# A minibinder against 7-carboxy-7-deazaguanine synthase

The target is 7-carboxy-7-deazaguanine synthase (QueE) from Hyperthermus butylicus.

Target sequence: MSRSARRKTSALNTVLRVVEVFASIQGEGPFTGTYSVFVRLAGCNLRCPFCDTRYAWSLEAGKPLGVEELVEEIARYEPSLVVITGGEPLLQRHPLNSLVEGLESLGLRVQLETNGILPAPARDEQLWRVYHVVSPKDVPVRVPGAKLHPSWVDYARATGRAWFKFLVANEQHVREVAEYVAKLGIPRSRVYIMPLTPEKLDMKELLELHSRIASLAVKWRLNFSPRLHLLVQLP

Starting binder: SDEFKKRFEEVVRKMEELIRRYEETGDEKYLEEALRLAEEAVRLARESGDPELISEAWNLLSIVLFLLGRFEEADRVLEEAMKIWEEH

In silico complex, binder last:
Amino acid sequence: MSRSARRKTSALNTVLRVVEVFASIQGEGPFTGTYSVFVRLAGCNLRCPFCDTRYAWSLEAGKPLGVEELVEEIARYEPSLVVITGGEPLLQRHPLNSLVEGLESLGLRVQLETNGILPAPARDEQLWRVYHVVSPKDVPVRVPGAKLHPSWVDYARATGRAWFKFLVANEQHVREVAEYVAKLGIPRSRVYIMPLTPEKLDMKELLELHSRIASLAVKWRLNFSPRLHLLVQLP
Amino acid sequence: SDEFKKRFEEVVRKMEELIRRYEETGDEKYLEEALRLAEEAVRLARESGDPELISEAWNLLSIVLFLLGRFEEADRVLEEAMKIWEEH
């Protein structure tokens, strides 16, 4: 099979619908503080009331971009991490695997953010080899239809490349998360609790909420995720 | 109850396999069959009366509609599921 013929087969998967590409700091989860390029993909299979990226819900919000063009654009930022987010990036799974292949060929480190409803990567996917921060929306926030696919727990155990991040507002939520992850067999070292931030908190309120949730993380022996970009007023 | 949940889970597994085959081949016939299964999942969930199953079924239907390129239908299904959930 010639190189040209393989490229034609991959052309069916070479376009992504992209809302925005921008440089910032990863503000959440295990890679907090890393200089990152964010690729926000259009389309989401949830309508979370607390979503702060509602403009990415519809696939029509995204512009079609070729994967090769997107890889070149990302590379010009010289990122320490490429964060693929959205909406729900796994709705564009085929061209997403092509993007990951292109980014990895340049030695770029990739992290995916997902709500975990669609299955974890299979061993033969390029996505198998990248990092994943899975944000289930069934506990404690109970978004309709937000059932975590069980393959994510298996994937995390097999690869060590997935973490689970939960939005919490109070100790009752933290207890629910603790019970949920224990039932699923998710080790505490893979679990982050993060403040569920209402829209338009002032800085004092935001810091107080962070302090309360961080204290609960210590009490319950869970990892804490800030929303650092909000605290330092970055996108 | 348990019988509806077991049948629902079987339908979902078949649907996931069809989606995977579509992802491997690009053949939309797999998505057309997945759509029929998603519609069956909605019927089963409604018969169960379980709001969580109903919401899950509508989420799954929206995914298949999204993959078929029927974006406005997918958006409407998600919005309707949210309205029903808010009533509970």

All structures and effects on binding described here are computed predictions, not laboratory measurements.

## The binder's third helix and target Asn45

Could Trp58→Leu + Ser62→Ala + Phe66→Tyr cost the binder some of its grip on the target? Yes, the predicted grip loosens greatly, and the starting design remains the current lead. All three positions lie in helix 3. Originally, Trp58 has no consistent partner, Ser62 grazes target Asn45, and Phe66 rests against target Leu59 and Leu91. The mutant cannot be placed reliably on the target. A tyrosine hydroxyl may be unwelcome between those leucines, but its effect is not isolated.

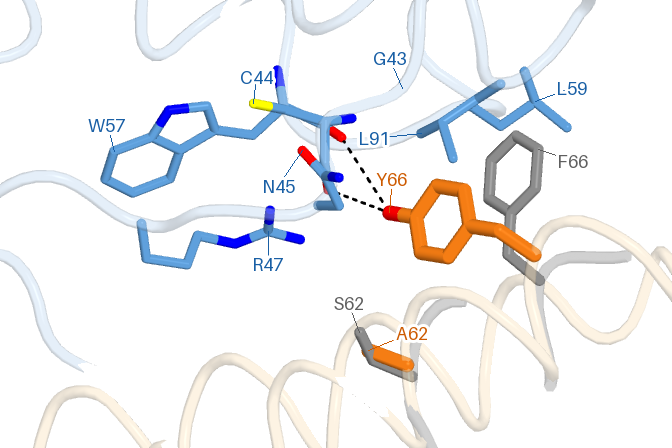
Phe66→Tyr and Ser62→Ala, with old side chains in gray, new ones in orange, and target residues, including Asn45, Leu59 and Leu91, in blue. Throughout, dashed lines are the polar contacts of just the one model drawn; only those that persist from model to model count as bonds in the text.

Does Asn59→Tyr leave binding intact? No, it severely impairs predicted binding and is dropped. Binder Asn59, in helix 3, hydrogen-bonds to the backbone of target Asn45, whereas tyrosine yields no dependable bound arrangement. This single mutation suggests that the site suits a compact amide and cannot accommodate a large ring.

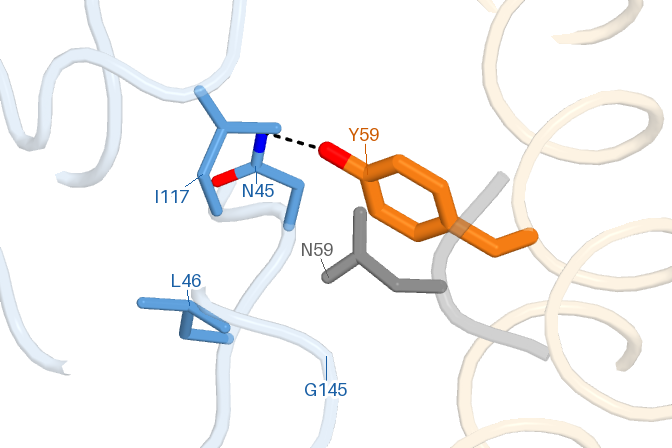
Asn59→Tyr beside target Asn45, Leu46, Ile117 and Gly145.

Is Trp58→Leu + Ser62→Ala + Trp85→Tyr favourable or unfavourable for binding? Slightly unfavourable in the prediction, so the current lead stays. Position 58 still lacks a partner, and Ala62 loses serine's faint touch on target Asn45. In helix 4, Tyr85 behaves like tryptophan, lying against target Pro144 and hydrogen-bonding to the backbone of target Arg142. The first mutant shares both helix 3 mutations, which points to Phe66→Tyr as the likely source of its much larger loss.

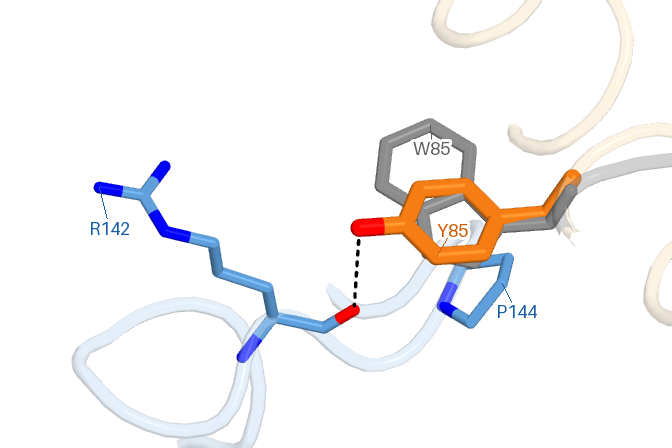
Trp85→Tyr beside target Arg142 and Pro144.

How would you characterise the impact of Trp58→Leu + Ser62→Gly + Leu65→Tyr on the bound state? The modelled bound state is strongly destabilised, and the mutant is set aside. Of the original helix 3 residues, only Ser62 brushes the target, at Asn45, and the mutant has no convincing placement, so contacts explain little. Glycine may weaken the helix, or Tyr65 may crowd the binder's own fold.

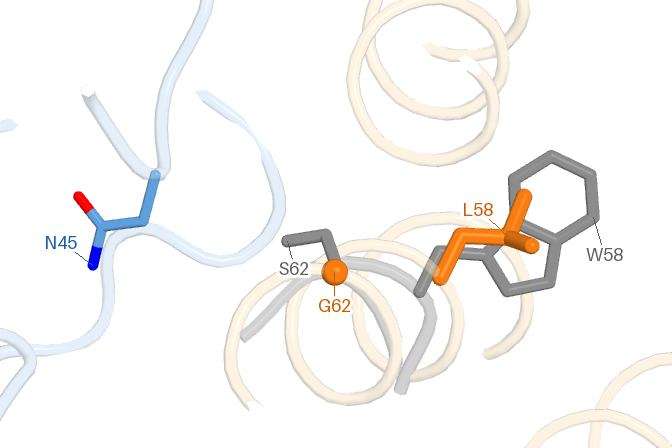
Ser62→Gly and Trp58→Leu near target Asn45.

## The target's Pro144 loop and leucine patch

Could Glu56→Tyr + Trp85→Tyr loosen the binder's hold? No, the predicted hold tightens, and this mutant becomes the current lead. In helix 3, Glu56 only skims target Gly145 and Lys147, while Tyr56 settles against that lysine, whose long hydrocarbon stem can suit a ring. Tyr85 stays on target Pro144 but loses the backbone bond to target Arg142. Binder Asn59 also gains a hydrogen bond to target Asn45. The new packing is a plausible explanation, although neither mutation is tested alone.

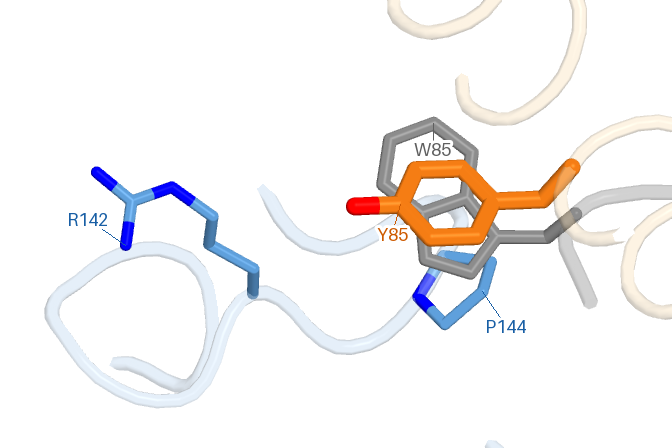
Trp85→Tyr with target Arg142 and Pro144.

Does binding survive Phe66→Leu + Tyr85→Trp unharmed? No, computed binding is impaired, and neither mutation is kept. Phe66 here touches target Leu91, and Leu66 also reaches target Asn45 and Leu59. Trp85 keeps target Pro144, lies against target Arg142 and restores the bond to its backbone. However, binder Asn59 loses its added hydrogen bond and binder Ile63 leaves target Leu91. Those losses may outweigh the new contacts.

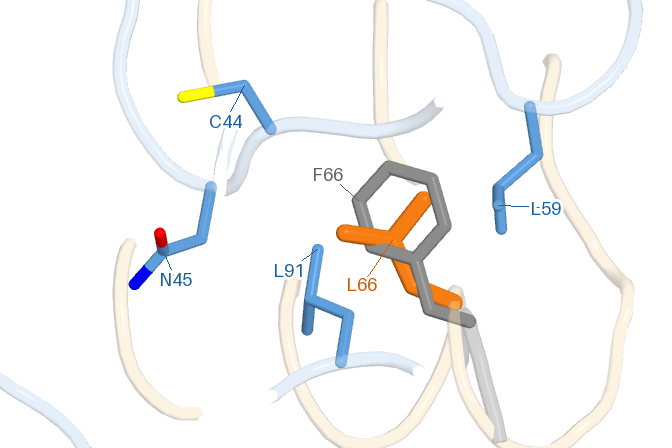
Phe66→Leu among target Cys44, Asn45, Leu59 and Leu91.

Is Phe66→Leu + Phe71→Trp favourable or unfavourable? Neither; it looks neutral for predicted binding, and the current lead stands. Leu66 keeps target Leu91 and adds target Leu59. In helix 4, Phe71 touches target Leu59, while the broader Trp71 extends to target Arg17 and Glu60 too. A gain at one position could be masking a cost at the other.

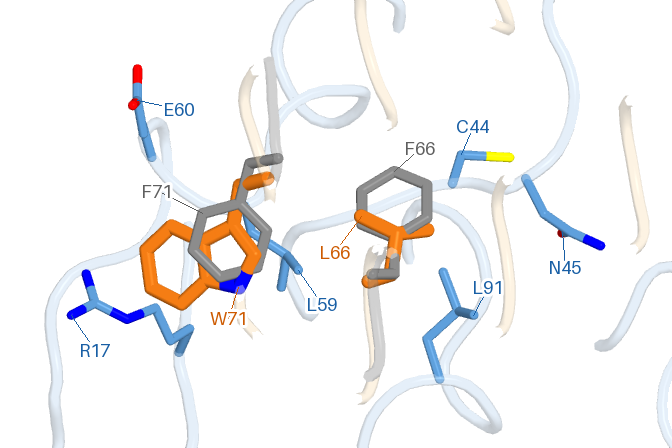
Phe66→Leu and Phe71→Trp near target Arg17, Leu59, Glu60 and Leu91.

What does Phe66→Ile + Ala81→Tyr do to the bound state? Its predicted stability is about the same, so the pair is not carried forward. Ile66 retains phenylalanine's contact with target Leu91. In helix 4, Ala81 scarcely reaches target Pro144, whereas Tyr81 leans on it and hydrogen-bonds to its backbone. The contacts do not explain why these additions bring no net benefit.

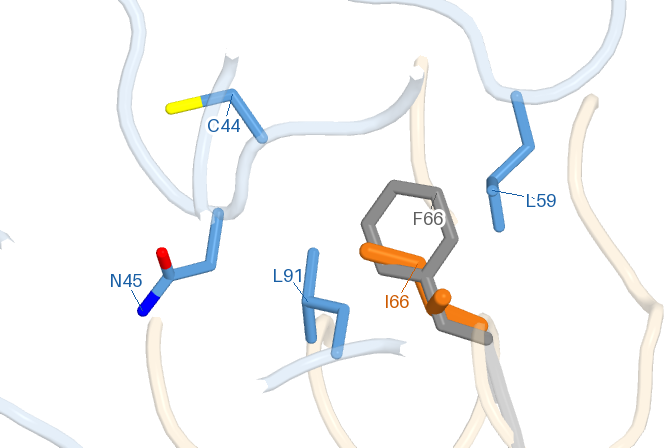
Phe66→Ile among target Cys44, Asn45, Leu59 and Leu91.

Could Phe71→Trp + Met82→Trp cost the binder some grip? No, the modelled grip tightens slightly, making this the current lead. Trp71 again spreads from target Leu59 to Arg17 and Glu60. Further along helix 4, Met82 touches target Arg47 and Pro144, while Trp82 meets target Pro49 and Pro144. Binder Ser55 gains a hydrogen bond to the backbone of target Gly145. Aromatic faces often sit well against prolines, but either tryptophan could supply the small gain.

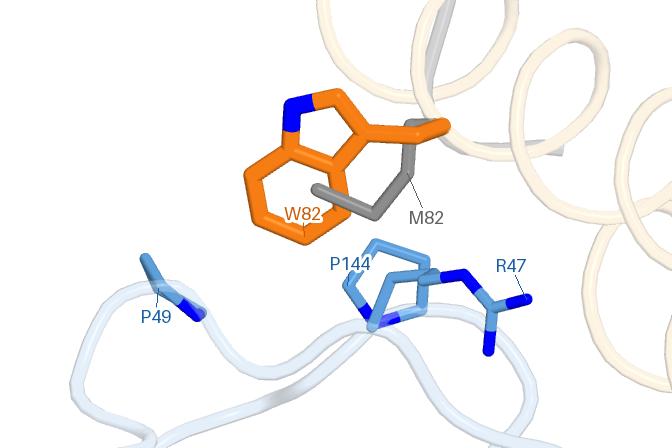
Met82→Trp beside target Arg47, Pro49 and Pro144.

## Helix 3 and the surrounding polar contacts

Does Leu68→Lys + Ala81→Ser leave binding intact? Yes, predicted binding is essentially untouched, and the current lead is retained. Neither position 68 in helix 3 nor position 81 in helix 4 engages the target consistently, before or after, which probably explains their tolerance of polar side chains. Elsewhere, binder Arg20 gains a salt bridge to target Asp124, while binder Ser55 loses its bond to target Gly145.

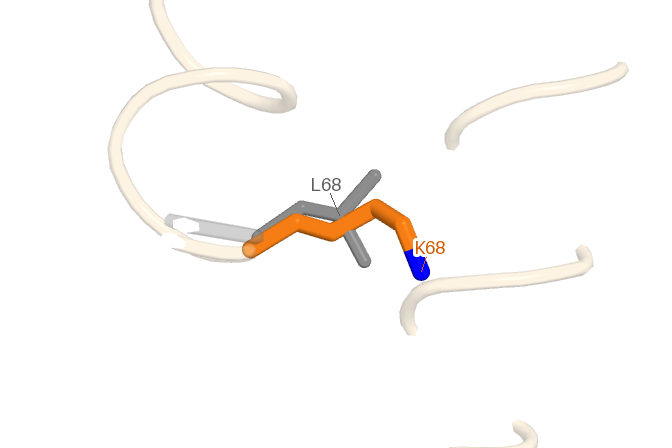
Leu68→Lys, with no target residue near enough to be drawn.

Does Trp58→Leu + Ser62→Asn favour or disfavour binding? It is predicted to disfavour it and is discarded. Position 58 remains unengaged, while Asn62 turns a light touch on target Asn45 into a hydrogen bond to its backbone. Meanwhile, binder Ser55, Phe66 and Trp71 lose contacts with target Gly145, Cys44 and Arg17, respectively. Accommodating the new bond may disturb the wider fit, though losing Trp58 could also matter.

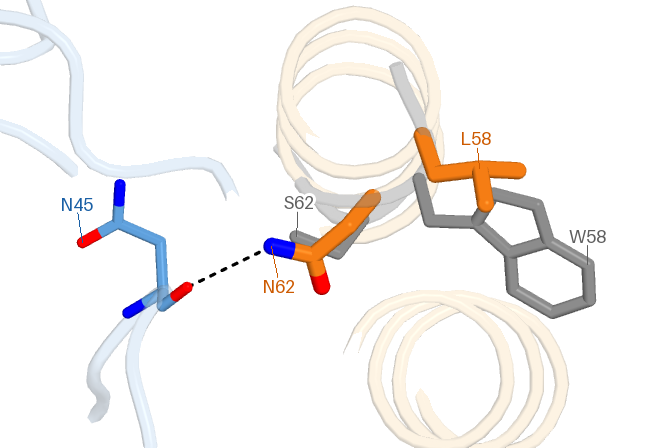
Ser62→Asn and Trp58→Leu near target Asn45.

How does Glu52→Asp + Phe66→Leu affect the bound state? The computed complex is destabilised, so the current lead stays. In helix 3, Glu52 has no regular partner, but Asp52 forms a salt bridge with target Arg142. Leu66 keeps both target leucines and trades target Cys44 for Asn45. Binder Ile63 again leaves target Leu91, and hydrogen bonds to target Gly145 and His149 disappear. No mutant containing Leu66 improves on its lead, suggesting that phenylalanine fits this patch better.

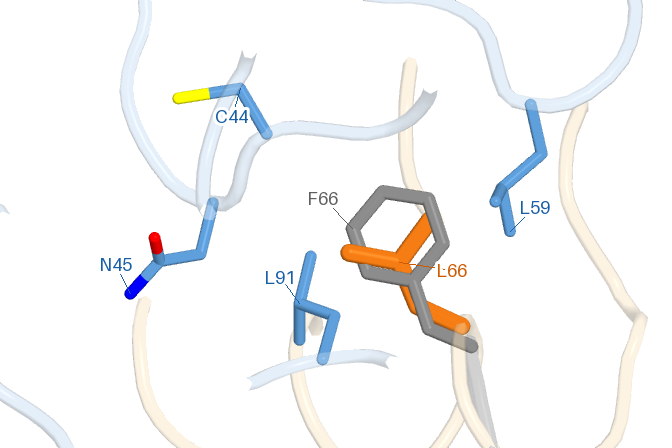
Phe66→Leu with target Cys44, Asn45, Leu59 and Leu91.

Could Glu16→Leu + Glu52→Asp + Leu68→Lys weaken the binder's grip? No, the grip is expected to tighten, and all three enter the current lead. In helix 1, Glu16 hydrogen-bonds to target His149, whereas Leu16 rests on the nonpolar ring of target Pro119. Asp52 again gains the salt bridge to target Arg142, and position 68 remains without a partner. The backbone of binder Glu23 also bonds to target His94. Hydrophobic packing and charge pairing may both help, but their shares are unresolved.

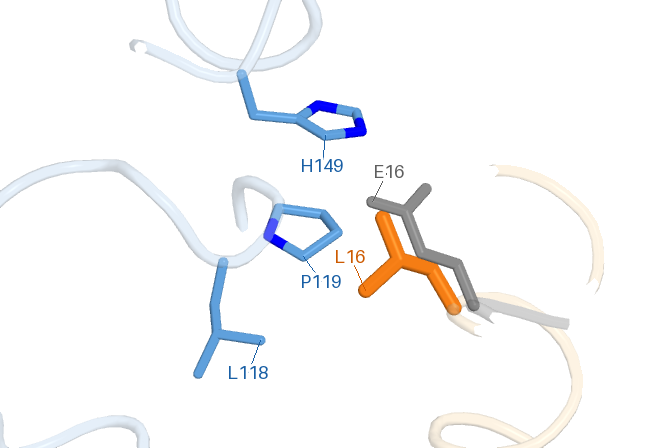
Glu16→Leu beside target Leu118, Pro119 and His149.

Does Ser55→Met + Asp75→Lys preserve binding? No, predicted binding deteriorates sharply, and the mutant is rejected. In helix 3, Met55 still touches target Pro144 but lacks serine's hydrogen bond to the backbone of target Gly145. In helix 4, Asp75 pairs with target Arg47, while Lys75 finds no lasting partner. The binder shifts, and its Phe66 leaves target Leu59. Both extra bulk against the loop and a positive charge facing arginine could contribute.

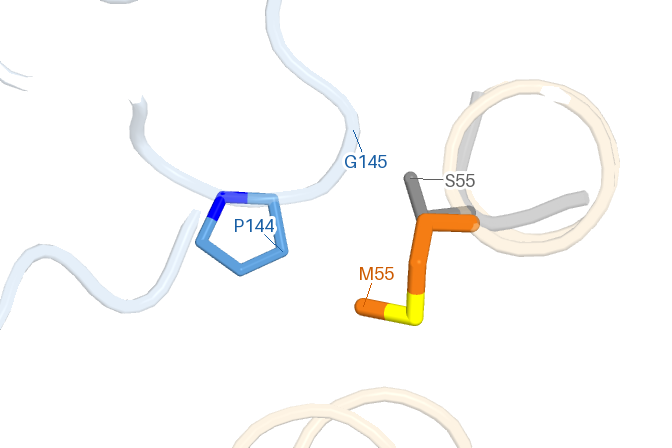
Ser55→Met beside target Pro144 and Gly145.

## The whole interface

The best design carries Glu16→Leu + Glu52→Asp + Glu56→Tyr + Leu68→Lys + Phe71→Trp + Met82→Trp + Trp85→Tyr. It is predicted to bind far better than the starting design, and its interface is modelled with confidence.

Final binder: SDEFKKRFEEVVRKMLELIRRYEETGDEKYLEEALRLAEEAVRLARESGDPDLISYAWNLLSIVLFLKGRWEEADRVLEEAWKIYEEH

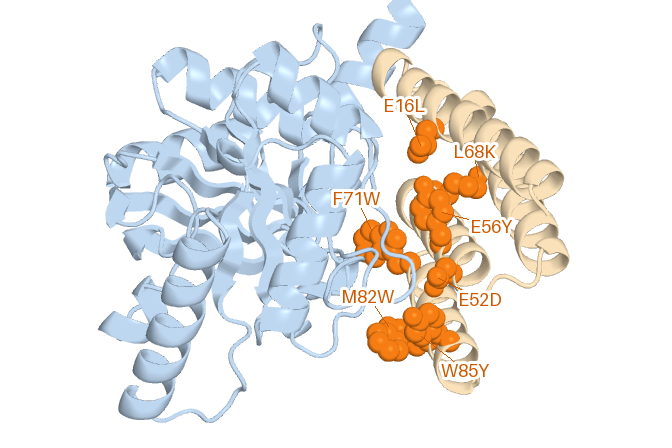
The final complex, with the target in pale blue, the binder in pale orange, and side chains that differ from the start as orange spheres.

The predictions favour compact polar side chains where helix 3 meets the target's backbone: binder Asn59 at target Asn45, and binder Ser55 at target Gly145. Beside these they favour hydrophobic cover, with binder Ile63 on target Leu91 and Leu118, and binder Phe66 on target Leu59 and Leu91.

Around this centre, the favoured combinations place binder Tyr56 on target Lys147, binder Trp71 on target Leu59, binder Trp82 and Tyr85 on target Pro144, and binder Leu16 on target Pro119. Acidic side chains at binder positions 52 and 75 pair with target Arg142 and Arg47. Most of these preferences are inferred from combined mutations, and binder positions 68 and 81 appear tolerant.

In the binder, the predictions argue most directly against tyrosine at 59. They also disfavour combinations with tyrosine or, less consistently, leucine at 66, those replacing both Trp58 and Ser62, and methionine at 55 together with lysine at 75.